Fitting a nanobody to a HicB-like antitoxin

A phenylalanine on a beta strand, in the company of a leucine and two isoleucines, marks out a greasy patch on a HicB-like antitoxin domain protein from Christensenella. That protein is our target, and the binder is a nanobody.

Target sequence: MCKYSYPAVFKKEHTLYIGHFPDLDCPIAFGHSFEDAYEMAEEELLLLLYDREAGHKSIPHPTPAGKIAEEQGNIVLVIMIDTQTVSGP

Starting nanobody: QVQLVESGGRLVQTGGSLRLSCAASGDISSVLALGWFRQAPGKEREFVAAISWSGGITYYADSVAGRFTISRDNAKNTVALQMNSLKPEDTAIYYCAAFTTVGGRATIDYWGQGTQVTVSS

Predicted structure:
């Protein structure tokens, strides 16, 4: 299984955009803009899931995006990645 | 509850260096990252630097990139900000902040009391 979709939640805090995956232990994503935070989150998701596949570790099931409560100031998006696109070092 | 205590702020001259420290204590199991924000008189609080609790990923405001380095001390649940090539524009109260999770989303729930950094010309 090489393709995955997970919901991510983004928020602006002062001059910083932050992003996080409710279902995963990814590092928090940071950006100067929403687009930068999204790109960081996408890369972190890809690397986390690639490492879990390579280590034959369990991969949590994603929470459906519709079940994540939308609050004022938050953006909920589904991020899709394919672990076969991981480049070497 | 999480407590954050900053230290190290003082007066330095332009071009000088300074190291700030932030100690986190309390219920830190929900902390995703620690970071530094600053607020100059008459301006809004702005992001400076952050480091993730796991993975050690760092992120910097453009205005400080290349001059400031954030690092983590694994032994003491502390984060440090090494500030080099200081400019008068860096004068501000520097606040430590904890990024935590609430309901599956990241937010900043905890702030320190701040430490004053003054850079003279």
């Amino acid at each position: 299984m090489c393709k995955y979709s997970y919901p991510a939640v983004f928020k602006k805090e002062h001059t910083l955009y932050i992003g996080h995956f409710p279902d995963l232990d990814c590092p928090i994503a940071f950006g100067h803009s929403f687009e930068d935070a999204y790109e960081m989150a996408e890369e972190e998701l890809l690397l986390l899931l690639y490492d879990r596949e390579a280590g034959h570790k369990s991969i949590p099931h994603p929470t459906p995006a519709g079940k994540i409560a939308e609050e004022q100031g938050n953006i909920v998006l589904v991020i899709m990645i394919d672990t076969q696109t991981v480049s070497g070092p | 509850q999480v407590q954050l205590v900053e230290s190290g702020g003082r007066l330095v001259q332009t071009g000088g260096s300074l190291r700030l420290s932030c100690a986190a204590s309390g219920d830190i199991s929900s902390v995703l990252a620690l970071g530094w924000f600053r607020q100059a008189p008459g301006k809004e609080r702005e992001f400076v630097a952050a480091i993730s609790w796991s993975g050690g990923i760092t992120y910097y405001a453009d205005s400080v990139a290349g001059r400031f380095t954030i690092s983590r001390d694994n032994a003491k649940n502390t984060v440090a900000l090494q500030m080099n090539s200081l400019k008068p524009e860096d004068t501000a109260i520097y606040y430590c902040a904890a990024f935590t999770t609430v309901g599956g989303r990241a937010t900043i729930d905890y702030w320190g009391q701040g430490t004053q950094v003054t850079v003279s010309s």

In the starting model, that phenylalanine, Phe30, meets the binder's Ala50 and Tyr59 from the CDR2 loop and Phe99 from CDR3, while the binder's framework rests against target His14. Numbering is sequential along each chain, with no antibody scheme.

Every structure and outcome here is a computed prediction, untested by experiment. Each trial makes one or more swaps in the incumbent, the best nanobody so far.

What happens with Ser54 to Arg and Tyr59 to Trp in CDR2, plus Ala106 to Tyr in CDR3? Prediction: the trio is strongly deleterious, and the nanobody cannot be placed reliably. Originally, Ser54 grazes target Pro27, Tyr59 hydrogen-bonds to target His32, and Ala106 sits against target His20 and Ile28. Every replacement is larger, so crowding is plausible, but no single swap can be blamed.

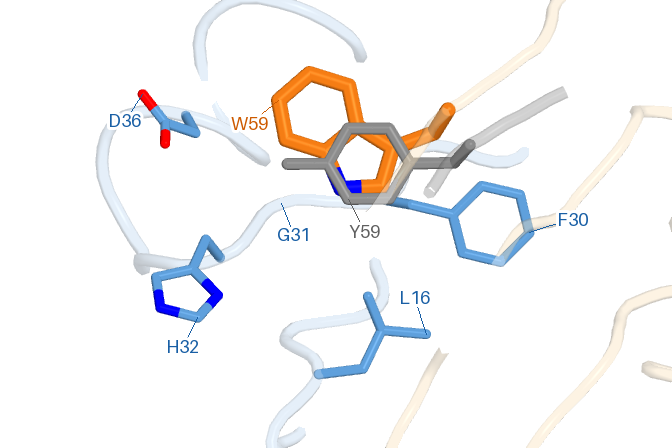
Tyr59 to Trp, with the old side chain gray, the new one orange, and target residues including Leu16, Phe30 and His32 blue. Dashes in these pictures mark polar contacts in a single prediction; the text follows the consensus of the predictions, so the two can differ.

How does Tyr59 to Val fare alone? Prediction: it scores far below the incumbent, with no dependable pose. The tyrosine covers target Leu16, Phe30, Gly31 and His32, and hydrogen-bonds to the histidine's backbone and side chain. Valine probably lacks the reach for this job, and it has no hydroxyl.

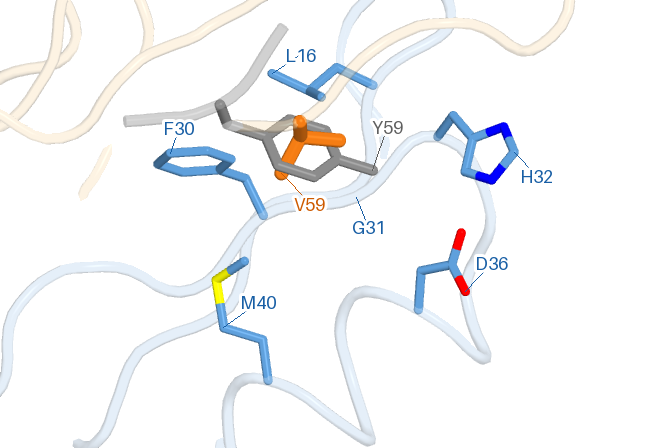
Tyr59 to Val beside target Leu16, Phe30, Gly31 and His32.

What about Ile57 to Pro in CDR2, with Tyr59 to Phe and Phe99 to Leu? Prediction: the modelled interface deteriorates. Position 57 exchanges target Pro27 and Glu44 for Met40. Phe59 keeps the tyrosine's packing without its hydrogen bonds, and Leu99 holds target Ile18 and Ile28 but loses Leu16 and Phe30. Any of these losses could matter.

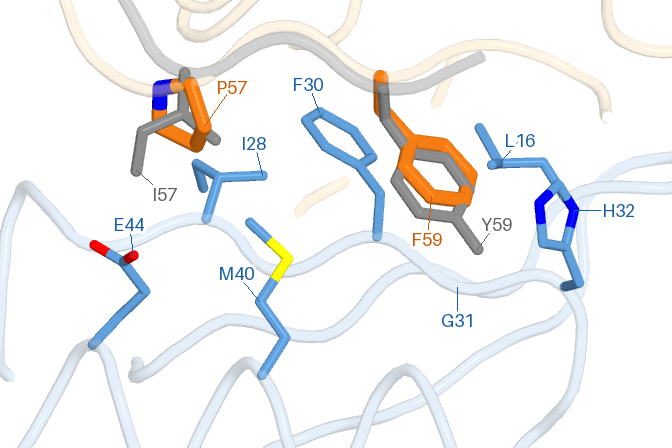
Tyr59 to Phe and Ile57 to Pro near target Phe30, His32, Met40 and Glu44.

Does Ile57 to Leu make a difference? Prediction: the effect is negative. Leucine keeps target Glu44 but trades Pro27 for Met40, and elsewhere binder Asp62 lets go of target His32. The side chains are isomers, so shape seems to count here.

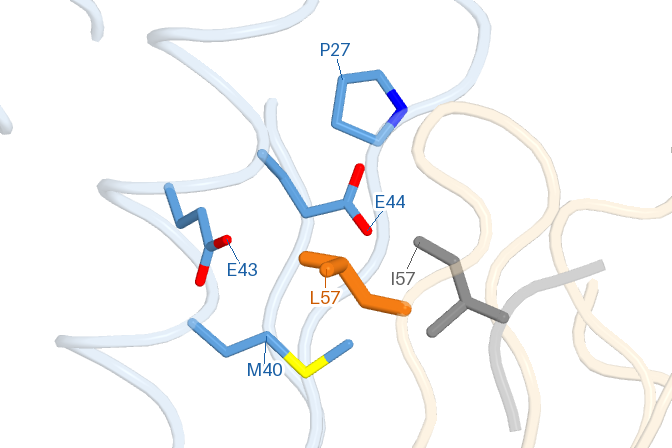
Ile57 to Leu with target Pro27, Met40 and Glu44.

What does Phe99 to Trp do? Prediction: computed binding is weaker. Tryptophan retains the packing against target Leu16, Ile18, Ile28 and Phe30, and even adds a hydrogen bond to Glu13. The contacts do not explain the decline.

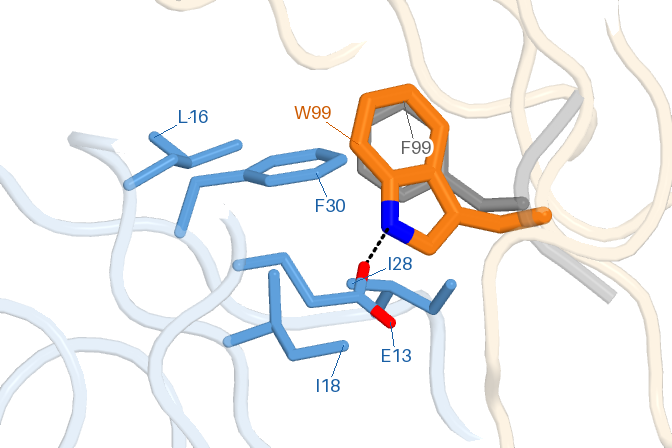
Phe99 to Trp among target Glu13, Leu16, Ile18, Ile28 and Phe30.

How about Ser54 to Asp, with Thr101 to Glu and Ile108 to Arg in CDR3? Prediction: the effect is strongly negative, and the pose becomes uncertain. Ser54 and Thr101 only brush the target, whereas Ile108 lies against target Glu13 and hydrogen-bonds to it through the binder's backbone. New charges may be costly to shield from water, though their separate effects are unknown.

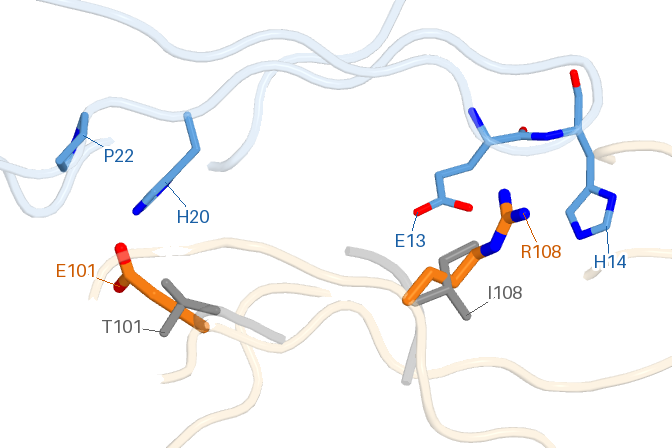
Ile108 to Arg and Thr101 to Glu, overlaid on the incumbent's pose, with target Glu13, His14, His20 and Pro22.

What follows from Leu32 to Phe in CDR1, Phe99 to Tyr and Ala106 to Leu? Prediction: the variant scores below the incumbent and has no trustworthy placement. Leu32 and Ala106 normally touch target His20, while Phe99 covers the greasy patch. Enlarging them all may overfill the space.

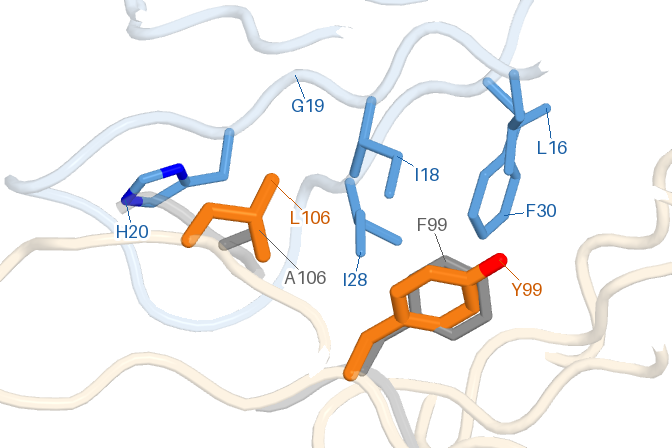
Ala106 to Leu and Phe99 to Tyr near target Ile18, His20, Ile28 and Phe30.

What does Gly104 to Tyr do in CDR3? Prediction: the swap is beneficial, and this design becomes the incumbent. Glycine scarcely reaches target His20 and Pro22, but tyrosine lays its ring against Pro22 and Ile68. The added nonpolar contact probably outweighs a new proximity between like charges, binder Arg105 and target Lys11.

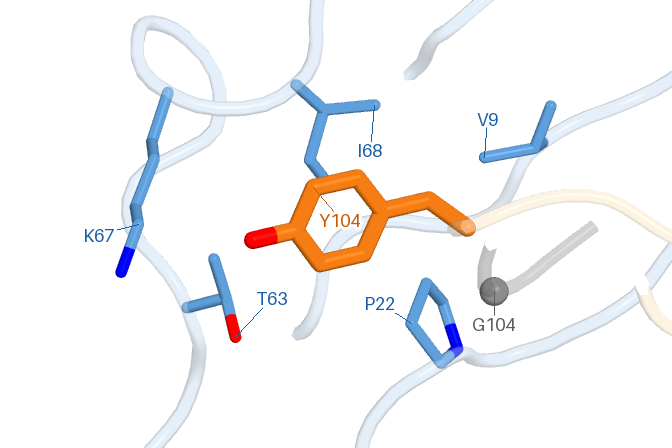
Gly104 to Tyr with target Pro22, Lys67 and Ile68.

How does Ile57 to Gly compare? Prediction: modelled binding is weaker. Isoleucine's packing against target Pro27 disappears, and glycine only skims Met40 and Glu44. Proline and leucine also give up Pro27, which suggests that this contact is useful.

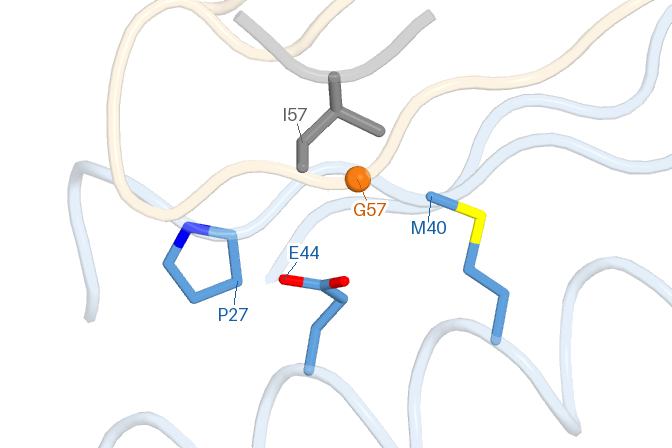
Ile57 to Gly beside target Pro27, Met40 and Glu44.

What comes of Tyr59 to Trp, Phe99 to Leu and Ala106 to Phe together? Prediction: the modelled interface deteriorates sharply. Phe106 gains broad contact, including target Val9, Phe10 and Lys11. However, Trp59 loses the hydrogen bonds to target His32, Leu99 leaves target Phe30, and both lose target Leu16. Extra contact in one place apparently cannot offset these losses.

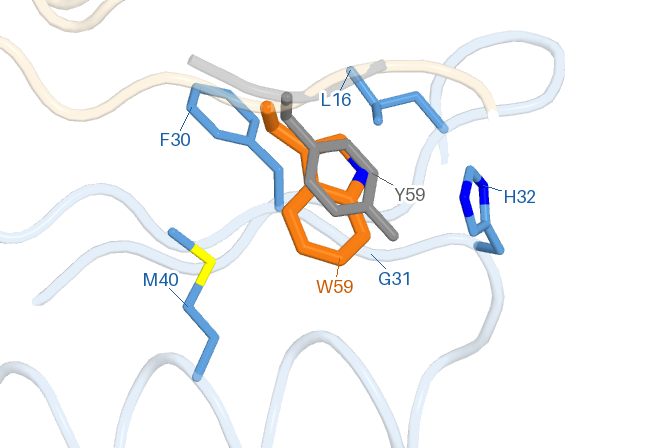
Tyr59 to Trp with target Leu16, Phe30, Gly31 and His32.

What if CDR3 takes Thr100 to Glu, Arg105 to Ala and Thr107 to Ile? Prediction: the set is about neutral, so the incumbent stays. Position 100 makes no lasting contact either way. Ala105 gives up a salt bridge to target Glu71, and Ile107 replaces hydrogen bonds to target Lys11 and Glu13 with packing against Lys11. Removing the repulsion between Arg105 and that lysine may compensate.

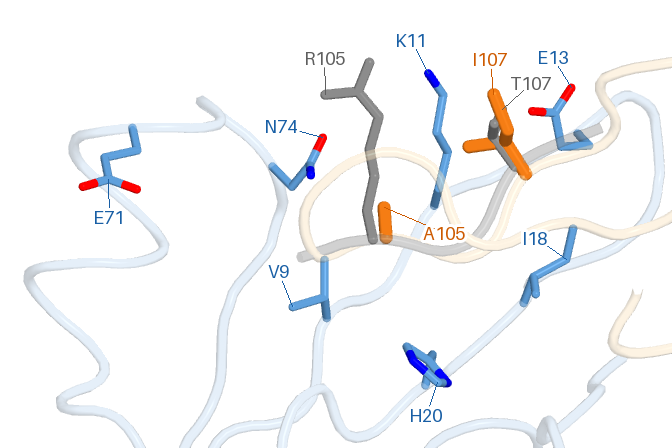
Arg105 to Ala and Thr107 to Ile near target Lys11, Glu13 and Glu71.

What is the effect of Ala50 to Arg? Prediction: it is strongly deleterious, leaving no reliable pose. Alanine's methyl group rests on target Phe30, where a long, charged side chain probably has no room.

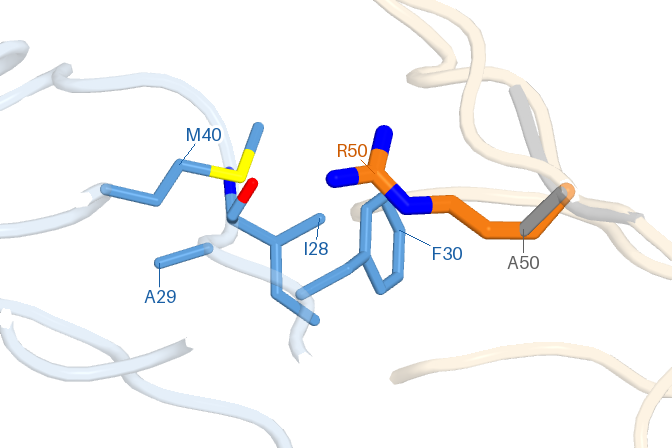
Ala50 to Arg, overlaid on the incumbent's pose, with target Ile28, Phe30 and Met40.

And Ala50 to Lys? Prediction: this too scores far below the incumbent, and its placement is uncertain. Lysine is slimmer than arginine, but it still brings length and charge to what looks like a snug, nonpolar spot against target Phe30.

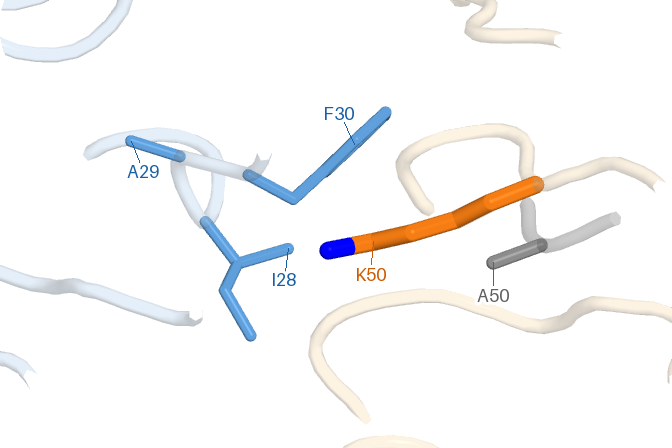
Ala50 to Lys beside target Ile28, Ala29 and Phe30.

How does Ile108 to Val fare? Prediction: computed binding is stronger, and the swap joins Tyr104 in the incumbent. Valine, a carbon smaller, keeps both the packing and the backbone hydrogen bond to target Glu13. Neighbouring binder Thr107 gains packing against target Lys11, so the loop may settle better, though the contacts at 108 itself offer no explanation.

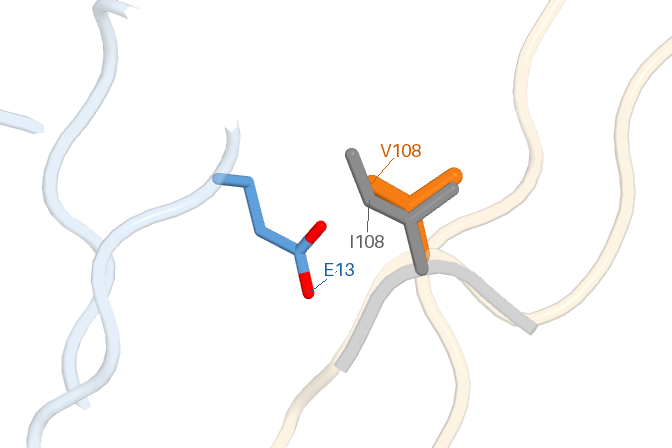
Ile108 to Val with target Glu13.

What about Arg105 to Phe? Prediction: the effect is roughly neutral, and the swap is not kept. Phenylalanine preserves packing against target Val9 and Lys11. It sheds both a hydrogen bond to target Gln72 and the positive charge near Lys11, changes that may cancel.

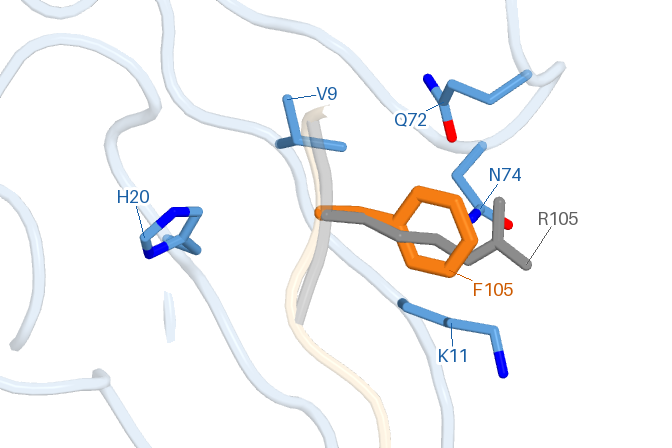
Arg105 to Phe near target Val9, Lys11 and Gln72.

Does Arg105 to Lys behave differently? Prediction: it scores about level with the incumbent, which remains. Lysine still touches target Val9 and holds a charge near Lys11, while a salt bridge to Glu71 replaces the bond to Gln72. This position seems tolerant.

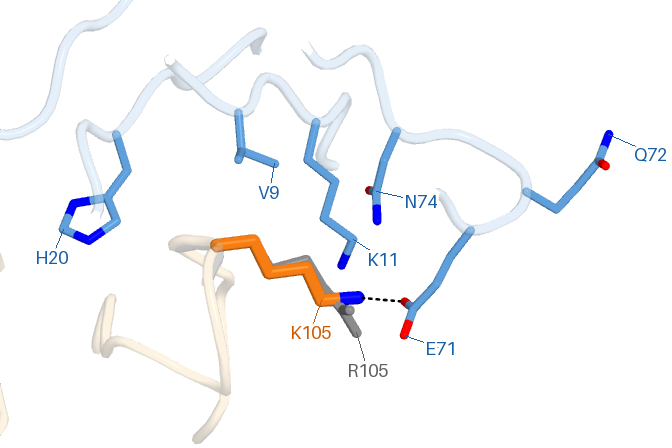
Arg105 to Lys near target Val9, Lys11, Glu71 and Gln72.

What happens with Gly56 to Thr in CDR2, Thr100 to Leu and Arg105 to Ala? Prediction: the modelled interface improves, and all three are carried forward. Positions 56 and 100 have no persistent target contact before or after. Ala105 loses arginine's contacts with target Val9 and Gln72 but touches Lys11 without charge repulsion, and binder Ile57 gains target Phe30 and Met40. The loops may be shifting, but no individual swap can take the credit.

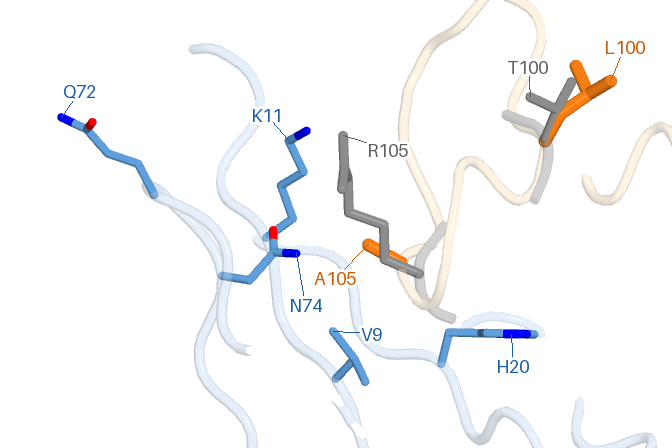
Arg105 to Ala and Thr100 to Leu with target Val9, Lys11 and Gln72.

How do Ile57 to Thr, Phe99 to Ile and Tyr104 to Gly fare together? Prediction: expected binding is weaker. Thr57 loses target Pro27, Ile99 keeps only target Ile18, and Gly104 gives up the packing against target Pro22 and Ile68. Thinner nonpolar contact is a likely cause, though it cannot be apportioned among the swaps.

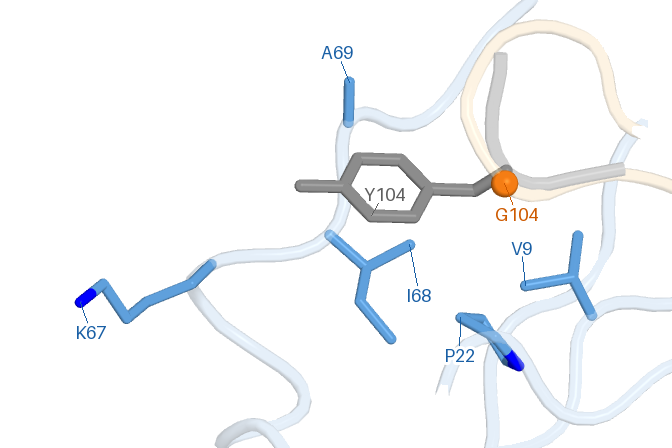
Tyr104 to Gly with target Val9, Pro22 and Ile68.

The best design overall carries Gly56 to Thr, Thr100 to Leu, Gly104 to Tyr, Arg105 to Ala and Ile108 to Val. It scores far above the start, and its interface is predicted with confidence.

Final nanobody: QVQLVESGGRLVQTGGSLRLSCAASGDISSVLALGWFRQAPGKEREFVAAISWSGTITYYADSVAGRFTISRDNAKNTVALQMNSLKPEDTAIYYCAAFLTVGYAATVDYWGQGTQVTVSS

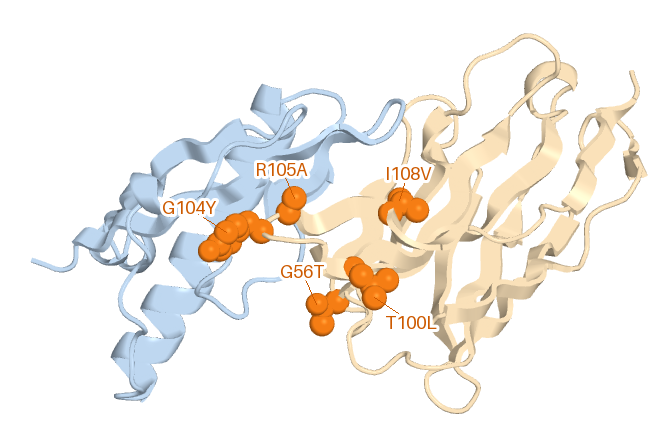
The final complex, with the target pale blue, the binder pale orange, and side chains that differ from the start as orange spheres.

So what does this target want? The predictions favor a closely fitted nonpolar core around its Phe30. From the binder, that means a small alanine at 50, an isoleucine at 57 reaching target Pro27, a tyrosine at 59 that both packs and hydrogen-bonds to target His32, and a phenylalanine at 99 spanning the greasy patch. Framework contacts with target His14, Thr15 and Leu16 complete this surface.

In CDR3, they favor a tyrosine at 104 against target Pro22 and Ile68, and a compact valine at 108 beside target Glu13. Position 105 accepts varied chemistry and appears not to need a salt bridge. They argue against long, positive side chains at 50, trimming 57 or 59, and adding bulk or charge at several contact positions at once. Even close relatives, such as leucine at 57 or tryptophan at 99, are predicted to weaken binding.